# Side-chain changes at a nanobody interface with a multiubiquitin domain-containing protein

The target is a multiubiquitin domain-containing protein from Actinomycetota.

Target sequence: MAIESQAVPATREKDKEYAIVVNAQSFTVTTREVTFGQIVKLAFGAEVDDPDKTFTITYRKSDDARHDGTLVEGGTVKVKNGTVFNVTSTTRS

Starting nanobody (VHH), numbered sequentially from its first residue: QVQLQESGGGSVQAGGSLKLSCAASGRTFSELDIGWFRQAPGQDREFVATIFSDGVAMYADSVKGRFTISRDNAKNTGYLQMNSLKPEDTAVYYCAAESEKRGGIYIGYSYWGQGTQVTVSS

The two are predicted to dock like this:
Amino acid sequence: MAIESQAVPATREKDKEYAIVVNAQSFTVTTREVTFGQIVKLAFGAEVDDPDKTFTITYRKSDDARHDGTLVEGGTVKVKNGTVFNVTSTTRS
Amino acid sequence: QVQLQESGGGSVQAGGSLKLSCAASGRTFSELDIGWFRQAPGQDREFVATIFSDGVAMYADSVKGRFTISRDNAKNTGYLQMNSLKPEDTAVYYCAAESEKRGGIYIGYSYWGQGTQVTVSS
């Protein structure tokens, strides 16, 4: 009877971990592709939600064919170690 | 609509381990992104780790290699395994949850637990 490992579904493999930077803070992610919402959560997830906020994300040193660009809602970015994101929020006054 | 309850906190000596649990009720857990945050007295709340509904995990640099976030959707529970604990890890740990796609554009965490105390003594 196999009982033990089912409660620990950790898939930590070094080939699937990437060191990225978001707003000058370092994070480790377990996916090659990151989404708009994921990056916003890294940048601002500790803050209280504000439905009037909008976000702009730029990136550099990605693993996409175009290494730099803008990450839009609904899009993804292929990351590598050292990929950098900058996230800016705007609140309508 | 979603209620979260943390458990597994306590006191340990430096170098020790603890495993926190975050039990969710009120919605299908598999649709939630689960985050862990911590707050020491007099300090701002700090991001620790998040696990998204698809199983992707992300960690603050300060806990990389020591903490592991996971989830068991069959039990509606998220976990934070904390190894090699340091006195600097002393804080109240909060579980947070949100659906990235619930009703539109909210991207943060709307649901928070009441917290569980972790104390690491030297």
């Amino acid at each position: 009877m196999a009982i033990e490992s089912q409660a620990v579904p950790a898939t930590r493999e070094k080939d699937k971990e990437y060191a990225i930077v978001v707003n000058a803070q370092s994070f480790t992610v377990t996916t090659r592709e990151v989404t708009f919402g994921q990056i916003v959560k890294l940048a601002f997830g500790a803050e209280v939600d504000d439905p009037d906020k909008t976000f702009t994300i730029t990136y550099r040193k990605s693993d996409d064919a175009r290494h730099d660009g803008t990450l839009v809602e609904g899009g993804t970015v292929k990351v590598k170690n050292g990929t950098v994101f900058n996230v800016t929020s705007t609140t309508r006054s | 609509q979603v209620q979260l309850q943390e458990s597994g906190g306590g006191s340990v000596q430096a170098g020790g381990s603890l495993k926190l649990s975050c039990a969710a009720s009120g919605r299908t857990f598999s649709e939630l992104d689960i985050g862990w945050f911590r707050q020491a007295p007099g300090q701002d709340r700090e991001f620790v780790a998040t696990i998204f509904s698809d199983g992707v995990a992300m960690y603050a640099d300060s806990v990389k290699g020591r903490f592991t976030i996971s989830r068991d959707n069959a039990k509606n529970t998220g976990y934070l395994q904390m190894n090699s604990l340091k006195p600097e890890d002393t804080a109240v740990y909060y579980c947070a949850a949100e659906s990235e796609k619930r009703g539109g554009i909210y991207i943060g965490y709307s649901y928070w637990g009441q917290g569980t105390q972790v104390t690491v003594s030297s």

Every structure and every binding outcome below is computed from a modelled interface; none has been measured.

## The centre of CDR2

Trial 1 makes the change F52N in CDR2 of the nanobody. It is predicted to destabilize the complex severely, and the working design stays as it was. In that design, the binder's F52 lies against Q38 and K41 on a helix of the target. With N52 in its place, the model cannot settle on a convincing placement of the binder, so there are no new contacts to read. A likely reason is that the flat aromatic ring of phenylalanine covers the long side chains of Q38 and K41, whereas asparagine is small and polar and has no ring to offer.

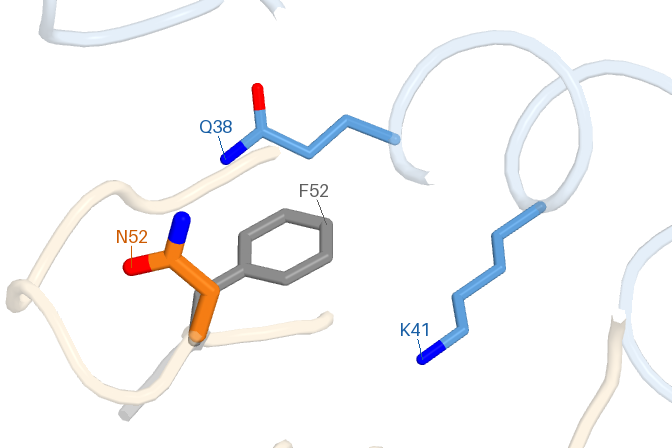
Trial 1, F52N in the binder, with the old side chain in gray, the new one in orange and the target's Q38 and K41 in blue. Dashes in these pictures mark polar contacts in a single prediction; the description keeps to bonds found in a majority of the models.

Trial 2 makes the change M58Y, also in CDR2. Predicted binding is reduced by a large margin, and M58 is kept. This methionine sits among the target's V29, Q38 and L42, a mostly greasy patch formed by a strand and a helix. No reliable arrangement of the complex emerges with Y58. Tyrosine is bulkier and stiffer than methionine and carries a polar hydroxyl, so it probably fits this patch less well than the slim, flexible side chain it replaces.

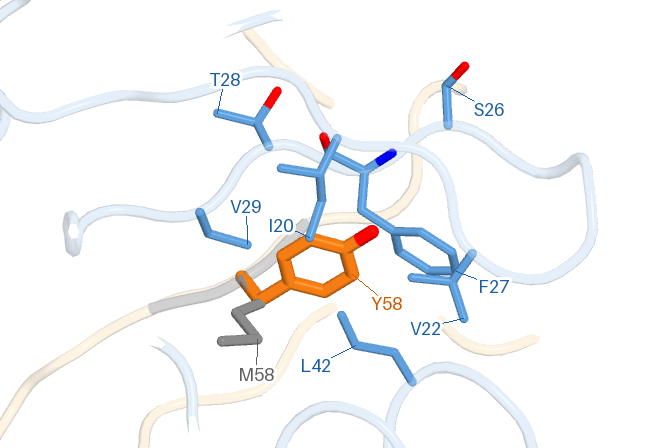
Trial 2, M58Y in the binder, laid onto the earlier design's pose, with the target's S26, F27, T28, V29 and L42 among the residues drawn.

Trial 3 makes the change M58Q at the same position. It ranks far lower than the working design, which is again retained. Glutamine is close to methionine in length, but the modelled complex is no longer well defined, and the packing on V29, Q38 and L42 cannot be counted on. Because the two side chains are similar in size, polarity is the likelier problem: an amide group gains little from sitting beside the target's V29 and L42.

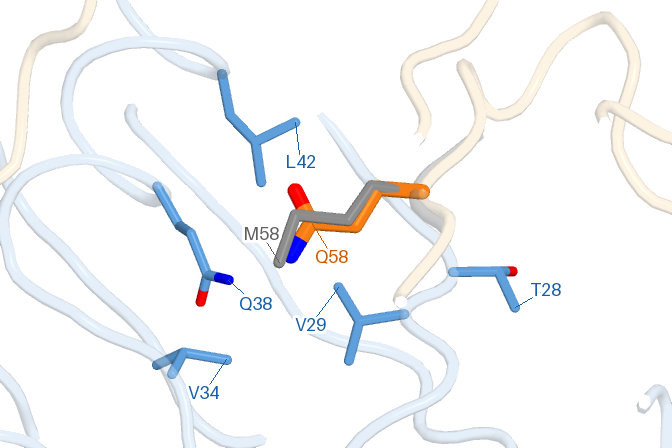
Trial 3, M58Q in the binder, laid onto the earlier design's pose, with the target's T28, V29, V34, Q38 and L42.

## The far end of CDR3

Trial 4 makes the change Y109V in CDR3. The result is a predicted loss, plain in size, and Y109 remains. In the working design, this tyrosine packs on the target's K41 and G45, near the end of the helix that F52 also touches. With V109, the model gives no dependable view of the interface. Valine is much smaller and has no ring, so it probably cannot cover K41 and G45 as tyrosine does.

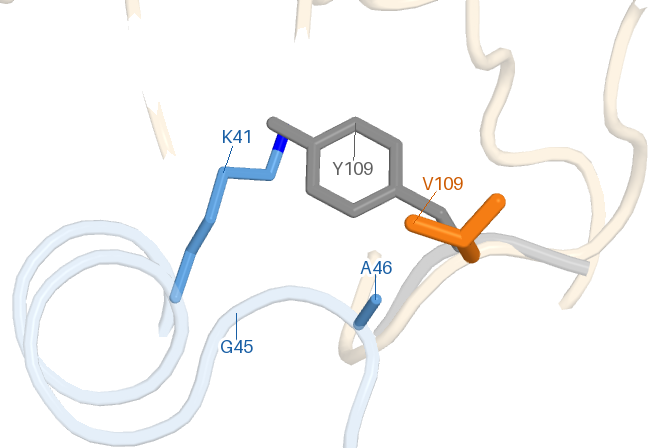
Trial 4, Y109V in the binder, with the target's K41, G45 and A46.

Trial 5 makes the change Y109L. This too is predicted to destabilize the complex, by a clear but not extreme amount, and it is not carried forward. L109 keeps no lasting contact with the target. The binder shifts in the model, and the neighbouring I107 picks up packing on the target's P51. That new contact does not make up for the loss. Leucine is greasy but lacks tyrosine's aromatic ring, which may be what K41 and G45 favor.

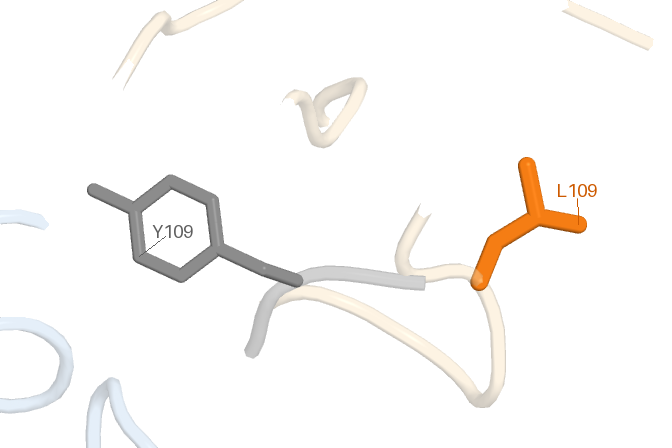
Trial 5, Y109L, with the old binder laid onto the new pose and no target residue close enough to be drawn.

Trial 6 makes the change Y109M. Predicted binding is plainly reduced, and the working design stands. M109 pairs with the target's G45 through hydrogen bonding between the two backbones, but the tyrosine's packing on K41 and G45 is gone. Elsewhere in CDR3, I105 comes to rest on the target's E73, and I107 on D49 and D50. These gains place greasy isoleucines against acidic residues, a pairing that probably offers little in return for the lost tyrosine contact.

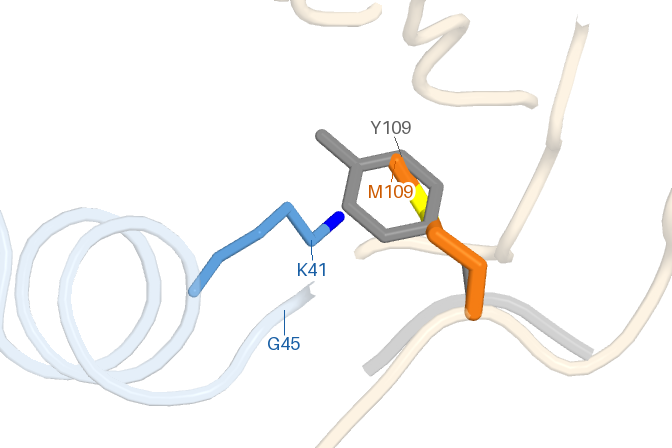
Trial 6, Y109M in the binder, with the target's K41 and G45.

Trial 7 makes the change Y109R. It ranks far lower, and the tyrosine is retained. The model finds no trustworthy pose for the variant. Arginine is long enough to reach across this surface, but it carries a positive charge, and so does the target's K41, which Y109 had been covering. Repulsion between the two is a reasonable explanation, added to the loss of the aromatic ring.

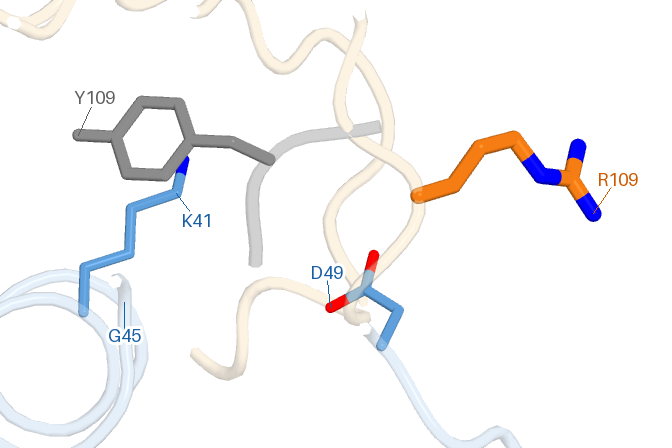
Trial 7, Y109R in the binder, laid onto the earlier design's pose, with the target's K41, G45 and D49.

## The CDR2 backbone and its turn

Trial 8 makes the change A57P in CDR2. The outcome is a large predicted loss, and A57 stays. The alanine's side chain is not what matters in the contacts here: its backbone makes hydrogen bonds with T30 of the target, joining CDR2 to a loop beside the target's strand. The variant has no well-supported pose. Proline's backbone is more rigid than alanine's and can form fewer hydrogen bonds, so this link is probably weakened or broken.

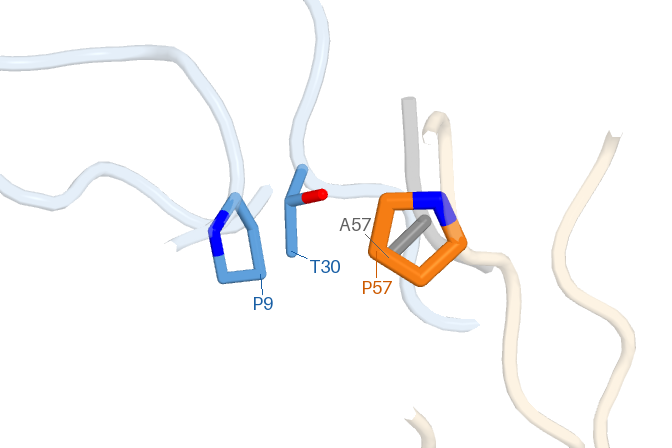
Trial 8, A57P in the binder, with the target's P9 and T30.

Trial 9 makes the change D54L, a little earlier in CDR2. Predicted binding is reduced, plainly though not drastically, and D54 is kept. In the working design, D54 comes only loosely near the target's Q38. L54 is far busier: it packs on V29, T31, Q38 and L42, and its backbone hydrogen-bonds with T30. However, the whole binder sits differently in this model, and L54 now occupies target residues that V56, A57 and M58 serve in the working design. A greasy leucine may pull the loop into this alternative arrangement, at a cost to the interface as a whole.

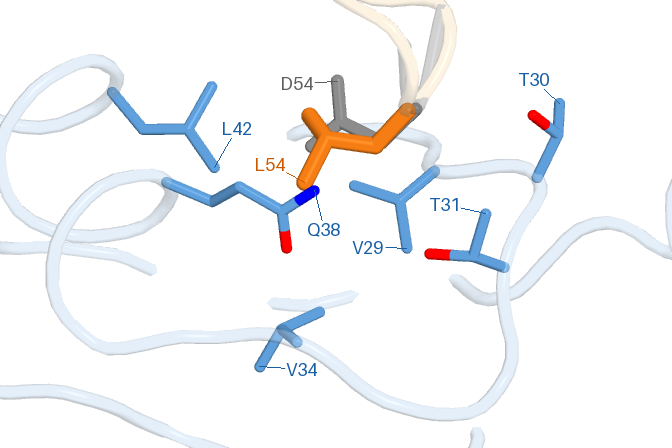
Trial 9, D54L, with the old binder laid onto the new pose and the target's V29, T30, T31, V34, Q38 and L42.

## CDR3 and CDR2 along the target helix

Trial 10 makes the change Y109I, returning to the end of CDR3. It is predicted to destabilize the complex strongly, so the working design continues with Y109. Once more the packing on the target's K41 and G45 is at stake, and once more the model offers no firm placement. Isoleucine is greasy, yet like valine and leucine it has no aromatic ring, and that shared lack is the simplest account of the loss.

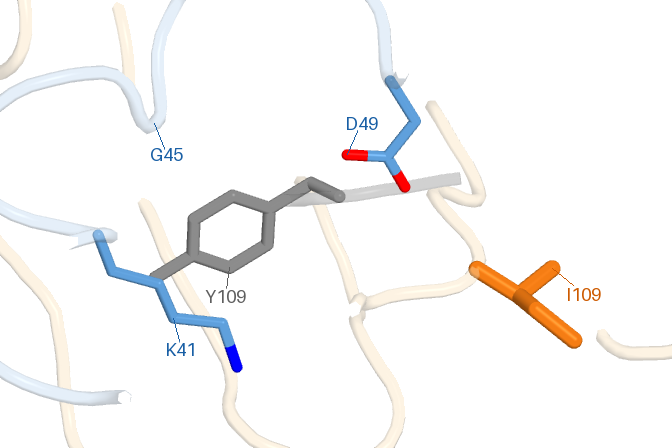
Trial 10, Y109I in the binder, laid onto the earlier design's pose, with the target's K41, G45 and D49.

Trial 11 makes the change Y106H in CDR3. Predicted binding is essentially unchanged, and the working design keeps Y106. The tyrosine packs on the target's D49. H106 makes only slight contact with D49 and V40, while the neighbouring I107 gains packing on D49 and D50. The weaker contact at one position may be offset by the gain at the next, which would fit the level result.

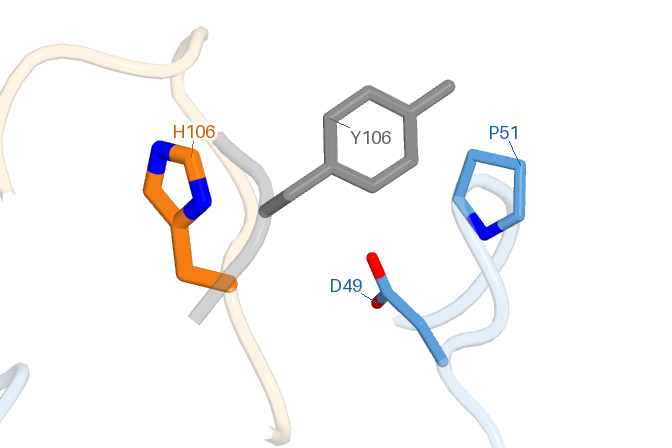
Trial 11, Y106H in the binder, with the target's D49 and P51.

Trial 12 makes the change F52I in CDR2. The variant ranks far lower, and F52 remains in place. The phenylalanine's contacts with the target's Q38 and K41 have no reliable replacement, because the model is unsure where the binder sits. Isoleucine is greasy, unlike the asparagine of trial 1, and still fails to substitute. Greasiness alone therefore seems not to be enough; the broad aromatic ring probably matters.

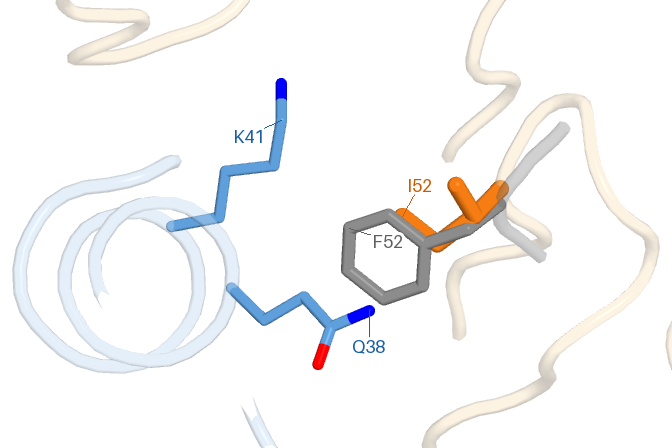
Trial 12, F52I in the binder, with the target's Q38 and K41.

## The tip of CDR3 and the neighbouring strand

Trial 13 makes the change I107G in CDR3. It brings a plain predicted gain and is carried forward, so the working design now has G107. The contacts do not explain this. I107 packs on the target's V40 and F55, while G107 only skims V40, K41, F44, G45, D49 and F55. The salt bridge between the binder's D33 and the target's K41 also disappears from the model. One possibility is that glycine, having no side chain and a flexible backbone, lets the loop settle more comfortably against the target.

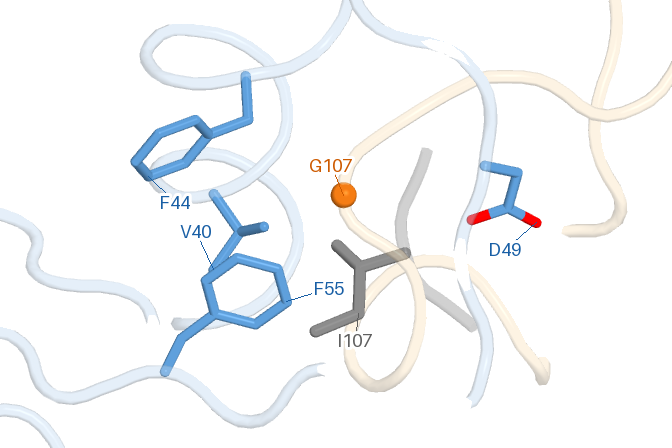
Trial 13, I107G, with the old binder laid onto the new pose and the target's V40, F44, D49 and F55.

Trial 14 makes the change I105L, also in CDR3. Predicted binding is level with the working design, which keeps I105. Both side chains lie loosely near the target's K53, F55 and E73, and neither holds on firmly. Isoleucine and leucine are equal in size and equally greasy, so a neutral result is unsurprising.

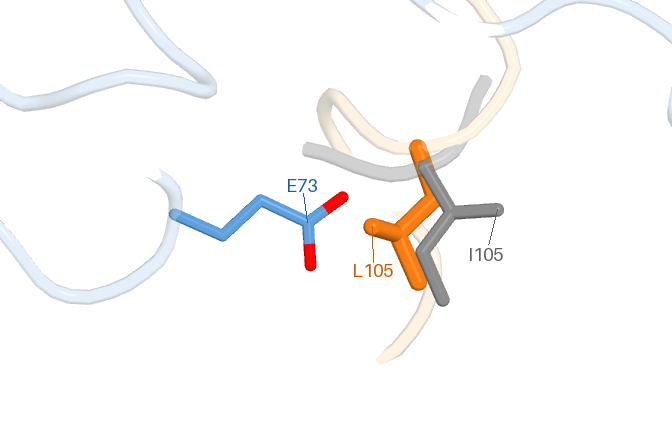
Trial 14, I105L in the binder, with the target's E73.

Trial 15 makes the change Y59I at the end of CDR2. No real difference is predicted, and Y59 is retained. The contact that counts here is hydrogen bonding between the backbone of this residue and that of the target's T28, and it is present with either side chain. The interface probably depends on the backbone at this position more than on the tyrosine ring.

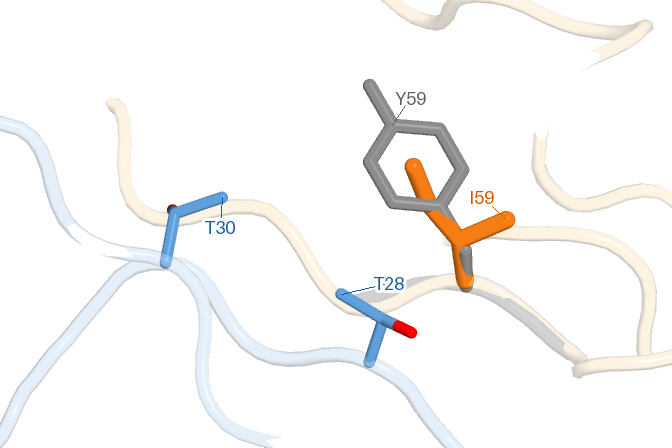
Trial 15, Y59I in the binder, with the target's T28 and T30.

Trial 16 makes the change S99R, near the start of CDR3. It is predicted to stabilize the complex by a plain margin and is carried forward, joining G107 in the working design. S99 has no lasting contact with the target. R99 forms a hydrogen bond to K41, but through its backbone rather than its charged side chain. Around it, the D33 salt bridge with K41 returns, M58 adds packing on the target's V34, and E100 hydrogen-bonds to T35. In exchange, Y106 loses its packing on P51, and S110 its hydrogen bond to D49. The gain probably comes from this wider resettling of CDR3 and its neighbours, since no contact is recorded for the arginine side chain itself.

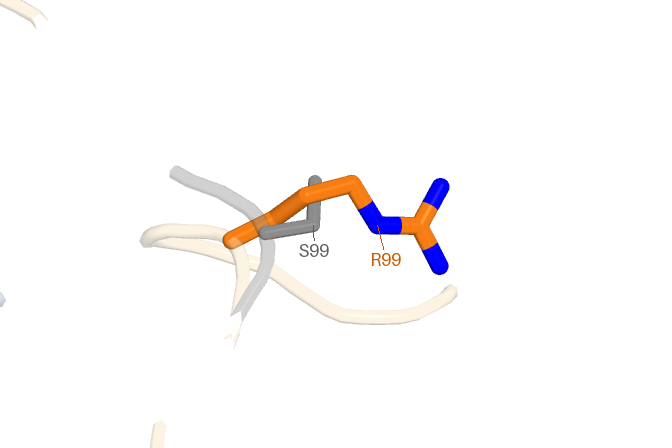
Trial 16, S99R in the binder, with no target residue close enough to be drawn.

Trial 17 makes the change Y109V, this time in the design carrying G107 and R99. The predicted loss is large, and Y109 stays. V109 only grazes the target's D49, and the binder moves. Some contacts look favorable: the binder's T50 packs on K41, E98 forms a salt bridge with K41 and no longer sits close to the like-charged D49, and Y106 packs on V40. Against these, D33 loses its packing on K41, and M58 its packing on V34. The new contacts evidently do not compensate for losing the aromatic side chain on K41 and G45.

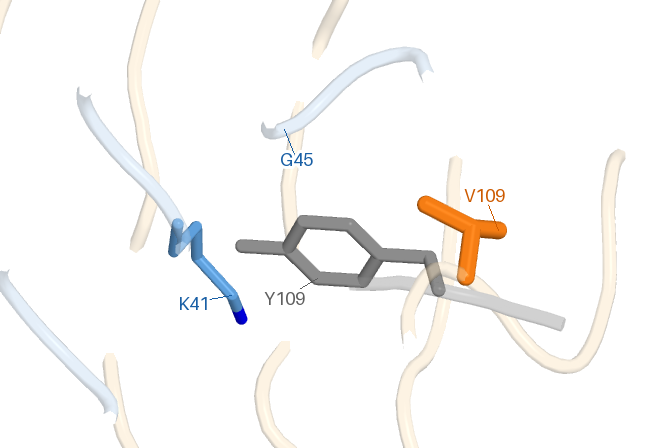
Trial 17, Y109V in the binder, with the target's K41 and G45.

## The interface as a whole

The best design overall is the starting nanobody with I107G and S99R, and it is predicted to rank far above the start.

Final sequence: QVQLQESGGGSVQAGGSLKLSCAASGRTFSELDIGWFRQAPGQDREFVATIFSDGVAMYADSVKGRFTISRDNAKNTGYLQMNSLKPEDTAVYYCAAEREKRGGIYGGYSYWGQGTQVTVSS

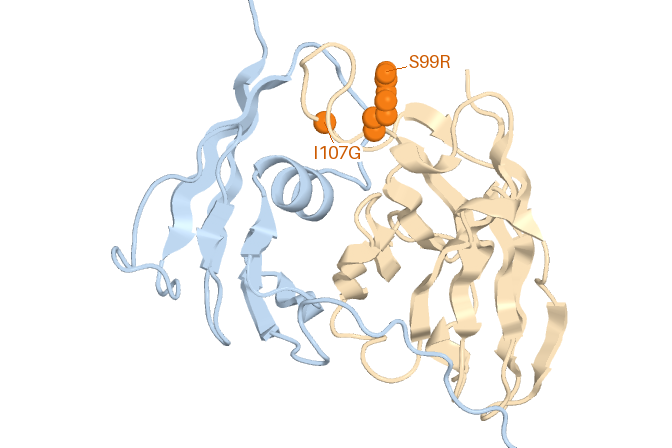
The whole final complex, with the target in pale blue, the binder in pale orange and the side chains that differ from the start, at positions 99 and 107, as orange spheres.

## What this target wants from a binder

The predictions favor an aromatic side chain at two binder positions facing the target's helix. F52 covers Q38 and K41, and neither asparagine nor isoleucine replaces it. Y109 covers K41 and G45, and valine, leucine, methionine, isoleucine and arginine all fall short. Other aromatic residues are untested at both positions.

Between the helix and the strand, M58 suits the patch of V29, Q38 and L42. A flexible, nonpolar side chain is favored there over bulky tyrosine or polar glutamine.

Along the strand and the loop beside it, the backbone does much of the work. A57 should keep its hydrogen bonds with the target's T30, so proline is best avoided. At position 59, tyrosine and isoleucine serve equally well while the backbone pairing with T28 holds. Leucine at position 54 is also disfavored, even though it gathers more contacts.

In CDR3, glycine is favored over isoleucine at position 107, and arginine over serine at position 99, although the contacts only partly show why. Positions 105 and 106 tolerate the one swap tried at each, leucine and histidine respectively.

Charge deserves attention as well. The target's K41 attracts the binder's D33 and is a poor neighbour for added positive charge. D49 pairs with the binder's R102 in the final model but lies close to the like-charged E98, a possible weak point that no trial changes directly. More broadly, new contacts count for little here if they come with a displaced binder or the loss of F52, M58 or Y109.